Editing a minibinder against SoxR

The target is SoxR, a redox-sensitive transcriptional activator from Actinomycetes. The binding site is a mostly helical surface, rich in arginine, with hydrophobic side chains among the charges and a few loop residues alongside.

Target sequence: MSNANTLLTVGEAAYRSGATVAALHHYEELGLLSPQRTSGNQRRYPRHMLRRIALIRMASSVGIPLSDIREAMRELPEDRAPNRAEWEHLTGLWRDAIEERIDTLQQMRSQFIECIGCGCLSMSRCSIVNPNDKLAPPPPKASEAG

The starting binder has 64 residues and meets the site with two helices: SIRESLRLFLSADDRYFDVWDRAEAAAASGGSSDDDEDDELIDKAYEPAQYYVDKLVKELRALQ

The two are predicted to dock like this:
């Protein structure tokens, strides 16, 4: 546990996580990351933090609001790597969100395929594509910072 | 596909934690005189997990 605390510079953390340096600074500003500081005021990212950065990137890509991401990560330990049970709780939330999004997109695609198969190509007039939903308004904006 | 990428990410995640669990068990039973070796094993398991994170993120962004 404590032996996995090798400290990375911001450049090393960005390179290994796939995030930009600017993104890492932004995550810190939003309270999603709390890197350590040396006596010389240099940021240091414990190696276990790379996993936190990956979760933030995935959750943002799925559209999970930053407030929900921060709340979930607040439950994880900040001074050590999470154990398997703690991690599986969090990735279960991400997995459920990703699977729900995939199911939604698959349902839309299947409805388009069925519409094409029935000879209806007008999306606004196809009862399969627009069943009583009448082009429902988009969901309210939850968070644009993702 | 995104579902395949999700499955690969979860598999790499399990392997990553298998390495973690082995390192934790070794530390408990005999101390961790080889912390650099454990760090290297964890880094090796991290690389494929990170690769599938990047692939999944790219595919999810392409859906939008």
């Amino acid at each position: 546990m404590s032996n996995a605390n090798t400290l990375l510079t911001v450049g090393e953390a960005a390179y290994r996580s796939g995030a930009t340096v600017a993104a890492l600074h932004h995550y810190e500003e939003l309270g999603l990351l709390s890197p350590q500081r040396t006596s010389g005021n240099q940021r240091r990212y414990p190696r276990h933090m790379l996993r936190r950065i990956a979760l933030i990137r995935m959750a943002s890509s799925v559209g999970i609001p930053l407030s929900d991401i921060r709340e979930a990560m607040r439950e994880l330990p900040e001074d050590r790597a999470p154990n398997r049970a703690e991690w599986e709780h969090l990735t279960g939330l991400w997995r459920d969100a990703i699977e729900e999004r995939i199911d939604t997109l698959q349902q839309m695609r299947s409805q388009f395929i069925e519409c094409i198969g029935c000879g209806c190509l007008s999306m606004s007039r196809c009862s399969i594509v627009n069943p009583n939903d009448k082009l429902a308004p988009p969901p309210p904006k939850a968070s644009e910072a993702g | 596909s995104i579902r395949e990428s999700l499955r690969l990410f979860l598999s790499a995640d399990d392997r990553y934690f298998d390495v973690w669990d082995r390192a934790e068990a070794a530390a408990a039973s005999g101390g961790s005189s080889d912390d650099d070796e454990d760090d290297e094993l964890i880094d090796k398991a991290y690389e494929p997990a990170q690769y599938y994170v990047d692939k999944l993120v790219k595919e999810l962004r392409a859906l939008q």

Nothing here is measured in an experiment; all structures and effects on binding are computed predictions. Each design makes an edit to the parent, meaning the best binder so far, which at first is the starting sequence. Edits always refer to binder positions.

What's the likely effect of A49G? A predicted loss in binding. A49, in the binder's second helix, only grazes target R51, yet with glycine there the binder has no reliable placement on SoxR. So small a contact hardly explains the result. Glycine makes a backbone more flexible, and it may unsettle the helix.

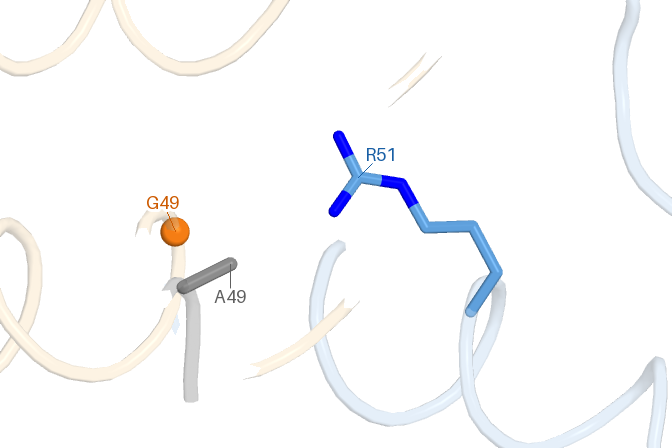
A49G beside target R51, with the old side chain in gray, the new one in orange and target residues in blue, as in all the close-ups. In every panel, a dashed line is a polar contact in that particular model; some don't hold up in repeat predictions, and the text doesn't count them.

Does I42Q weaken or strengthen the binder's grip on the target? It is predicted to weaken it. I42, in the second helix, lies just within reach of target A4 and R47, and the glutamine design has no dependable bound arrangement. Since isoleucine does little at the interface, its hydrophobic bulk may matter more to the binder's own fold.

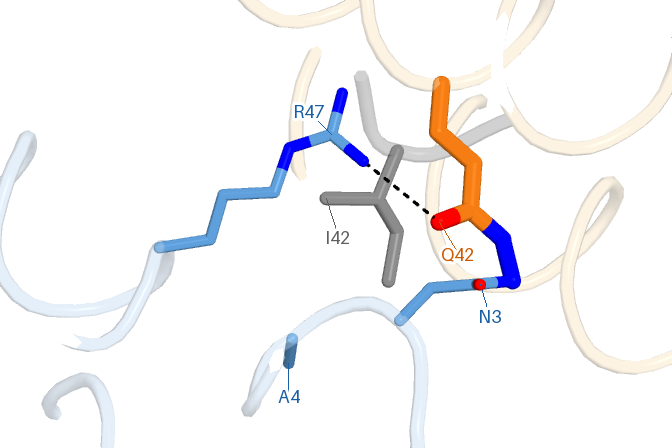
I42Q, shown with target N3, A4 and R47.

Is W20A a help, a hindrance, or neither for binding? A hindrance, by prediction. In the parent, W20 of the first helix rests against target A4 and A81. With alanine, it becomes uncertain where the binder sits. A methyl group probably cannot cover the surface that the broad indole ring does.

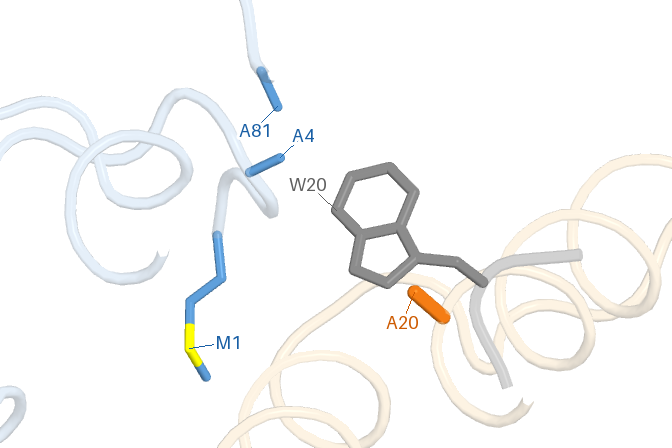
W20A, shown with target M1, A4 and A81.

What's the likely effect of L60T? Binding is expected to fall. Near the end of the second helix, L60 lies against target S61 and V62, while the threonine design cannot be placed with confidence. Threonine is shorter, more polar and less suited to a helix, so it may be a poor match for this partly hydrophobic patch.

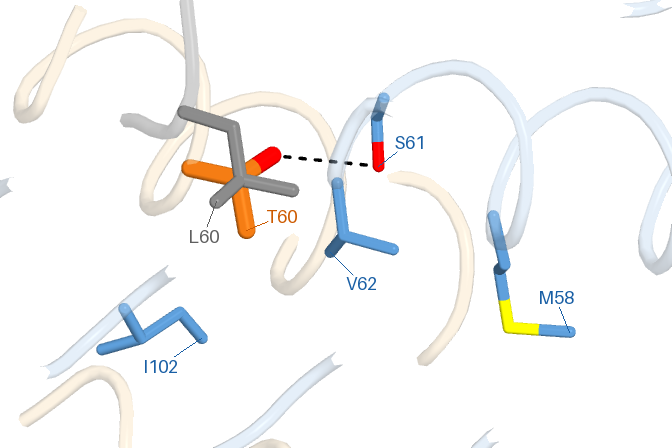
L60T among target M58, S61, V62 and I102.

Does D18W loosen or tighten the grip? The prediction is that it loosens it. D18, in the first helix, forms a salt bridge with target R84. Tryptophan cannot pair charges in this way, and no convincing complex emerges. The arginine seems better served by an acidic partner here than by a large ring.

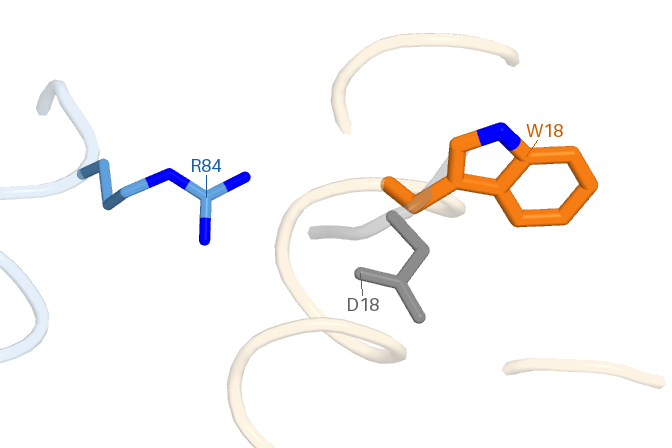
D18W beside target R84.

What is the verdict on R3S: help, hindrance, or neither? A predicted hindrance. At the start of the first helix, R3 leans on target I102 and forms a salt bridge with target D103. Serine leaves the binding mode unresolved. Arginine offers both a long carbon chain and a positive tip, and losing either could account for the result.

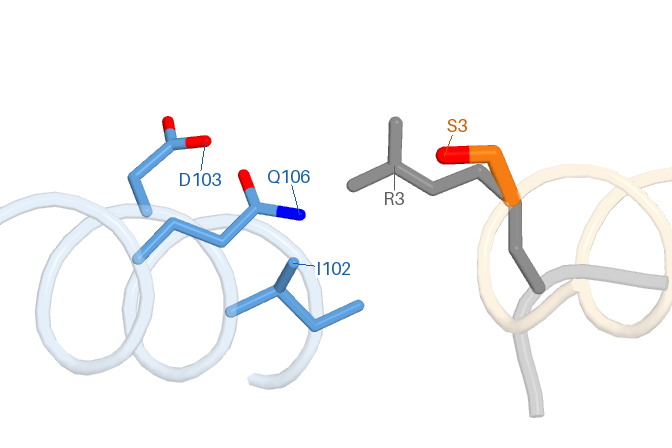
R3S, shown with target I102, D103 and Q106.

What is Q50L likely to do? Nothing much to predicted binding. Q50, in the second helix, touches target S17 and hydrogen bonds to its backbone; leucine instead meets the target's own L50. Elsewhere, binder E47 gains a salt bridge with target R16, and binder F17 and L56 reach target N83 and M58, respectively. Against this, binder D39 loses its salt bridge with target R47, binder Y46 its hydrogen bond to the backbone of target R16, and binder V57 its contact with target M58. The exchanges appear to cancel, and the edit is not kept.

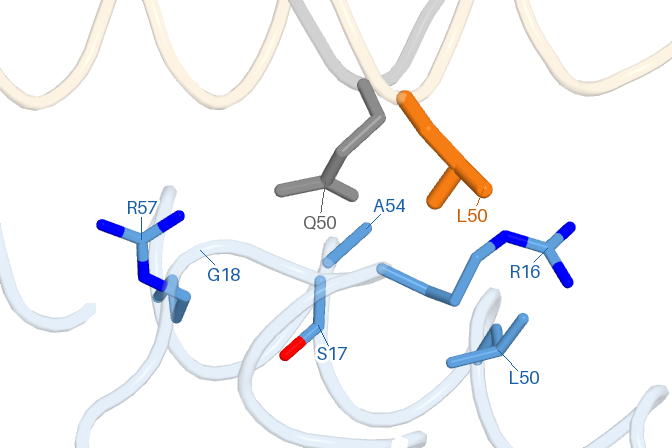
Q50L among target R16, S17, G18, L50, A54 and R57.

Does F17D weaken or strengthen the hold on SoxR? It is expected to weaken it. F17, in the first helix, sets its ring against target R84 and W87. Aspartate might look like a partner for the arginine, but this design has no well-defined placement. It may be too short to keep the packing, and it adds negative charge to a stretch already holding binder D13, D14 and D18.

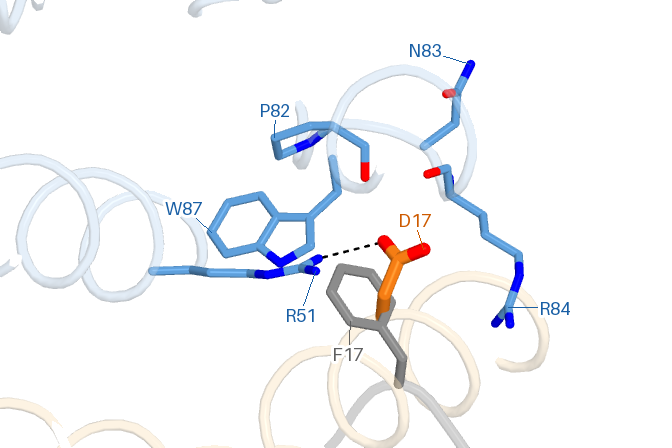
F17D among target R51, P82, N83, R84 and W87.

Does D43L help binding, hinder it, or do neither? It hinders the modelled binding. From the second helix, D43 forms salt bridges with target R16 and R47. With leucine, the complex is no longer predicted reliably. A hydrophobic side chain presumably leaves these arginines short of a countercharge.

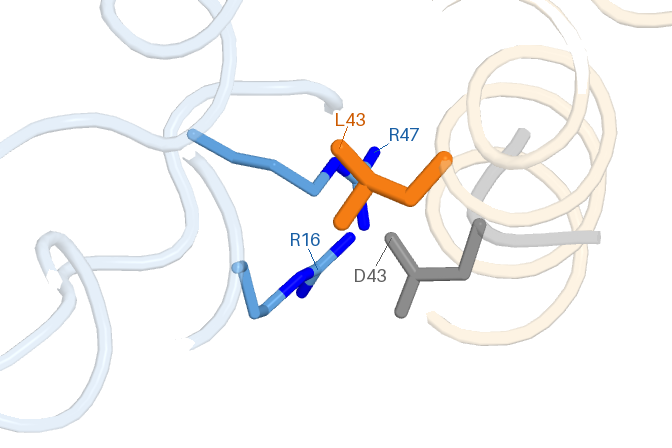
D43L with target R16 and R47, the variant laid onto the parent's pose.

What's the likely effect of D13P? A loss in predicted binding. D13, in the first helix, makes a salt bridge with target R51 and a hydrogen bond to target W87. The proline design finds no clear position on the target. Proline removes the carboxylate and also tends to break helices, and this edit cannot tell those costs apart.

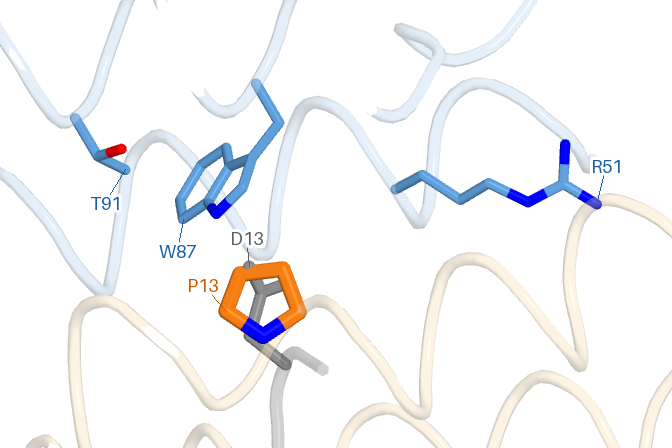
D13P, shown with target R51, W87 and T91.

Would R3F strengthen the grip or weaken it? Weaken it, according to the prediction. Phenylalanine could in principle take over the packing of binder R3 against target I102, but not its salt bridge with target D103, and no trustworthy bound structure results. Read alongside R3S, this suggests that bulk alone cannot stand in for arginine.

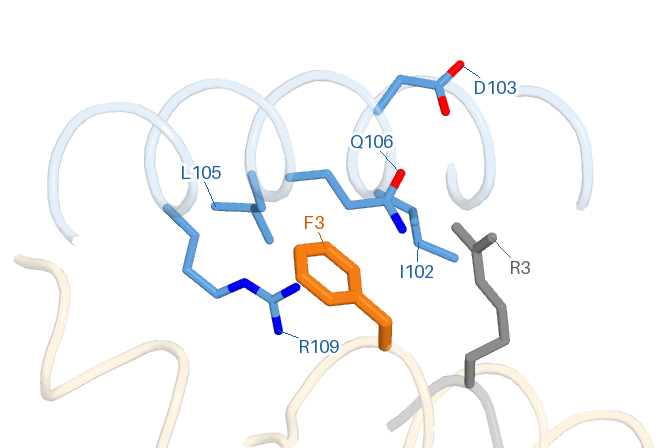
R3F among target I102, D103, L105, Q106 and R109.

Is Y46Q a help, a hindrance, or neither? Neither, really, for predicted binding. Y46, in the second helix, lies against target R16, L50 and R51 and hydrogen bonds to the backbone of that R16. Glutamine retains only the contact with target R51, while binder F17 picks up target N83. The ring seems dispensable in this parent despite its broad contact, but the edit brings no gain and tyrosine stays.

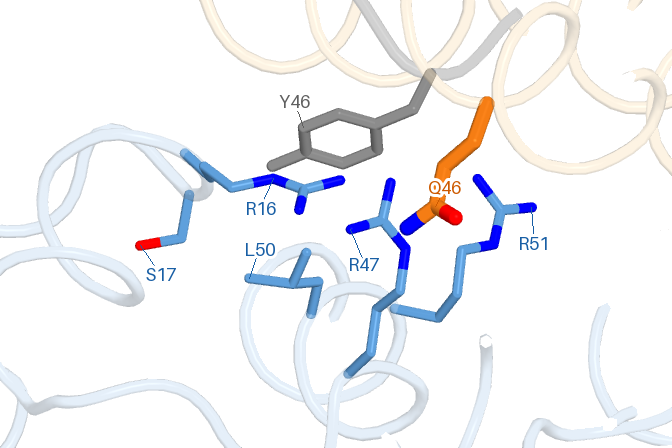
Y46Q among target R16, S17, R47, L50 and R51.

What should we expect from L60R? A loss in computed binding. Where leucine lies against target S61 and V62, arginine leaves the binder's position in doubt. Its charge may be unwelcome near target R57. Since threonine also fares worse, the simpler inference is that binder position 60 prefers a hydrophobic side chain.

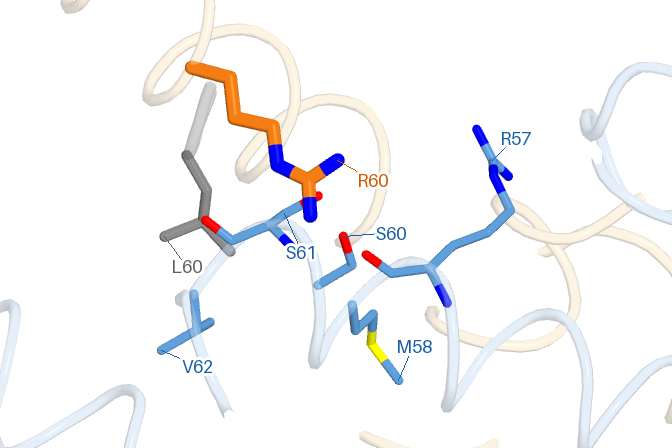
L60R with target R57, M58, S60, S61 and V62, the variant laid onto the parent's pose.

Does R61H weaken or strengthen the grip? Neither; the computed grip is essentially unchanged. Binder R61, late in the second helix, sits near the like charge of target R57. Histidine instead touches target S61 and hydrogen bonds to it. That looks like better chemistry, but perhaps a flexible arginine pays little for the repulsion in the first place. The starting sequence remains the parent.

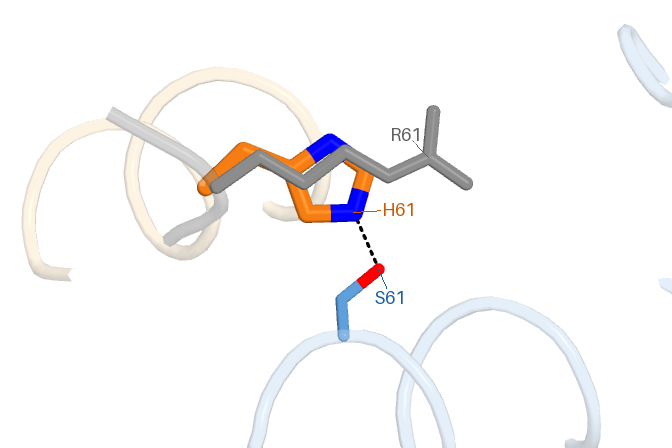
R61H beside target S61.

What is the verdict on L10F: help, hindrance, or neither? A help to predicted binding. L10, in the first helix, only brushes target R95, whereas phenylalanine settles against target T91 and R95. Binder F9 also gains contact with target W87, and binder F17 with target N83. The larger, flat ring probably fills space that leucine leaves open along the arginine's side chain. L10F is carried forward in the new parent.

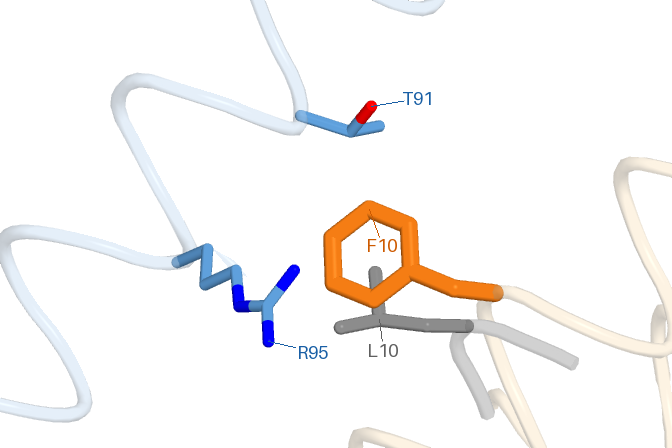
L10F, shown with target T91 and R95.

What's the likely effect of F17Q? A large predicted gain in binding. In this parent, F17 rests against target N83, R84 and W87. Glutamine keeps the packing with target R84 and W87 and adds hydrogen bonds to target R51 and the backbone of target P82. The binder shifts on the site, bringing its D14 against target W87 and its W20 against target R47 and H48. In exchange, binder R3 gives up a salt bridge with target E99, and binder F9 leaves target W87 and T91.

Glutamine appears to suit this spot because it is long enough to pack and ends in a neutral amide that can both donate and accept hydrogen bonds. Phenylalanine lacks that polar tip, while the aspartate tried in the earlier parent is shorter, charged and normally only an acceptor. The parent is now L10F/F17Q.

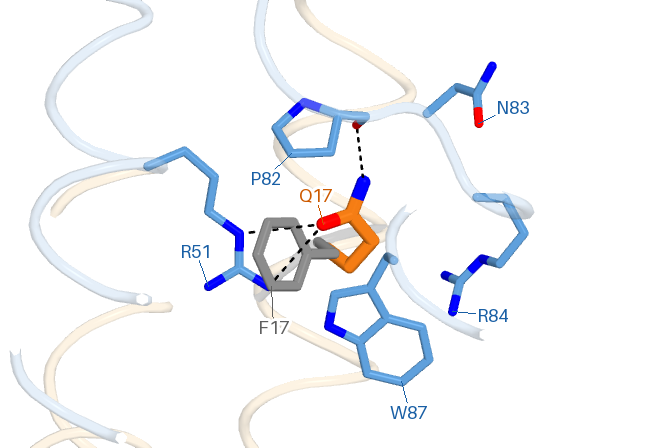
F17Q with target R51, P82, N83, R84 and W87, the old binder laid onto the new pose.

Does P48V tighten or loosen the grip? It greatly loosens the predicted grip. P48, in the second helix, has no consistent contact with SoxR, yet the valine design cannot be placed reliably. The contacts do not explain this. Proline may set a bend in the helix that positions other residues, a shape valine would not preserve.

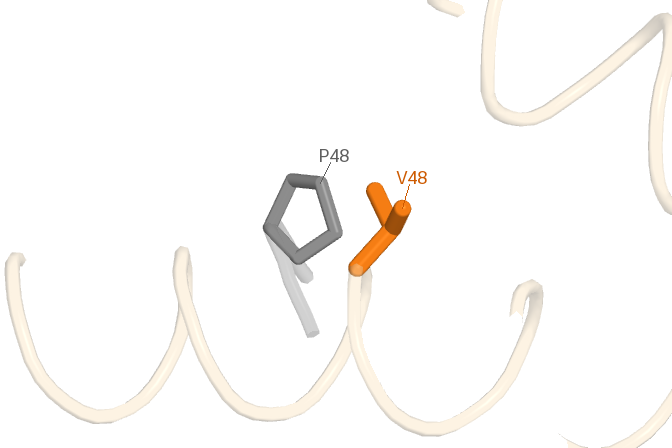
P48V, the variant laid onto the parent's pose, with no target residue near enough to draw.

Is A23I a help, a hindrance, or neither? A large hindrance, by prediction. A23, in the first helix, skims target R47, and isoleucine makes no lasting target contact. The binder moves, gaining a salt bridge from its D43 to target R47 and a hydrogen bond from its Q50 to the backbone of target S17. However, binder Q17 loses its bond to the backbone of target P82, and binder D14 leaves target W87 and nears the like charge of target E88. The bulkier, branched side chain may be incompatible with the parent's seating, and alanine stays.

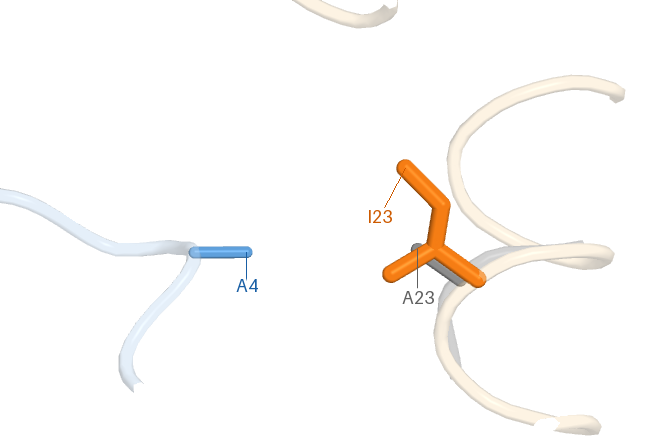
A23I with target A4, the old binder laid onto the new pose.

What's the likely effect of R3Y? A drop in modelled binding. In this parent, R3 lies against target I102, forms a salt bridge with target D103 and hydrogen bonds to target Q106. Tyrosine touches target E99 and I102 and hydrogen bonds to target D103, but offers no charge pairing. The binder shifts, so that its A27 meets target M1 and its D43 pairs with target R47. Meanwhile, binder L6 parts from target I98, binder Q17 loses its backbone partner at target P82, and binder D14 again leaves target W87 and approaches target E88. As with serine and phenylalanine, the missing positive charge is a plausible cause, and the edit is dropped.

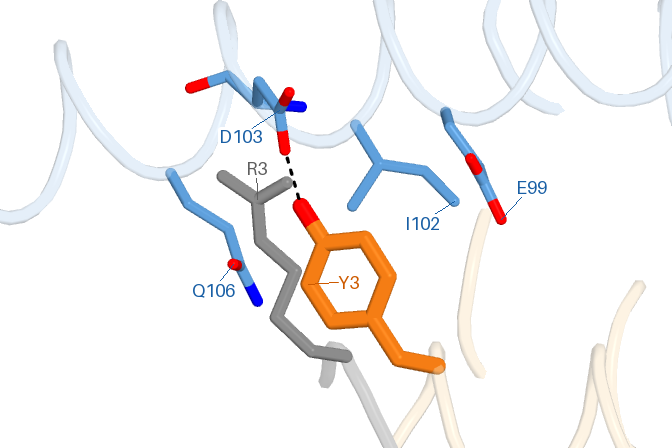
R3Y among target E99, I102, D103 and Q106.

The best design overall is L10F/F17Q. It is predicted to bind far better than the starting binder, and its interface is modelled with confidence.

Its sequence is: SIRESLRLFFSADDRYQDVWDRAEAAAASGGSSDDDEDDELIDKAYEPAQYYVDKLVKELRALQ

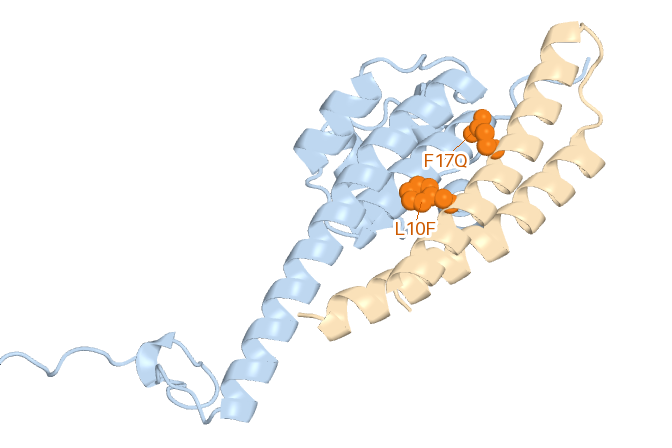
The whole final complex, with SoxR in pale blue, the binder in pale orange and the side chains changed by L10F/F17Q as orange spheres.

What, then, does SoxR want from a binder? Along the first helix, the predictions favor an aromatic ring at position 10, against target T91 and R95, and above all glutamine at 17, which packs with target R84 and W87 while hydrogen bonding to target R51 and the backbone of target P82. They also favor arginine at 3, facing target I102 and D103, and tryptophan at 20, which in the final design spreads across target R47, H48, L50, R51 and A81. On the second helix, they favor leucine at 60, against target V62.

The target's arginines appear to call for acidic partners. In the final model, binder D13 pairs with target R51, binder D14, D18 and D21 with target R84, and binder D39 and D43 with target R16, with D39 also reaching target R47. Of these binder acids, only D13, D18 and D43 are probed by edits, and each replacement lowers predicted binding. Binder positions 46, 50 and 61 seem more forgiving, at least for the single edits tried in the starting sequence.

The predictions argue against removing those charge pairs, shrinking binder W20, or placing aspartate at 17 or a polar side chain at 60. They also favor keeping binder A23, I42, P48 and A49, which touch the target little or not at all but may hold the binder in a shape that fits the site.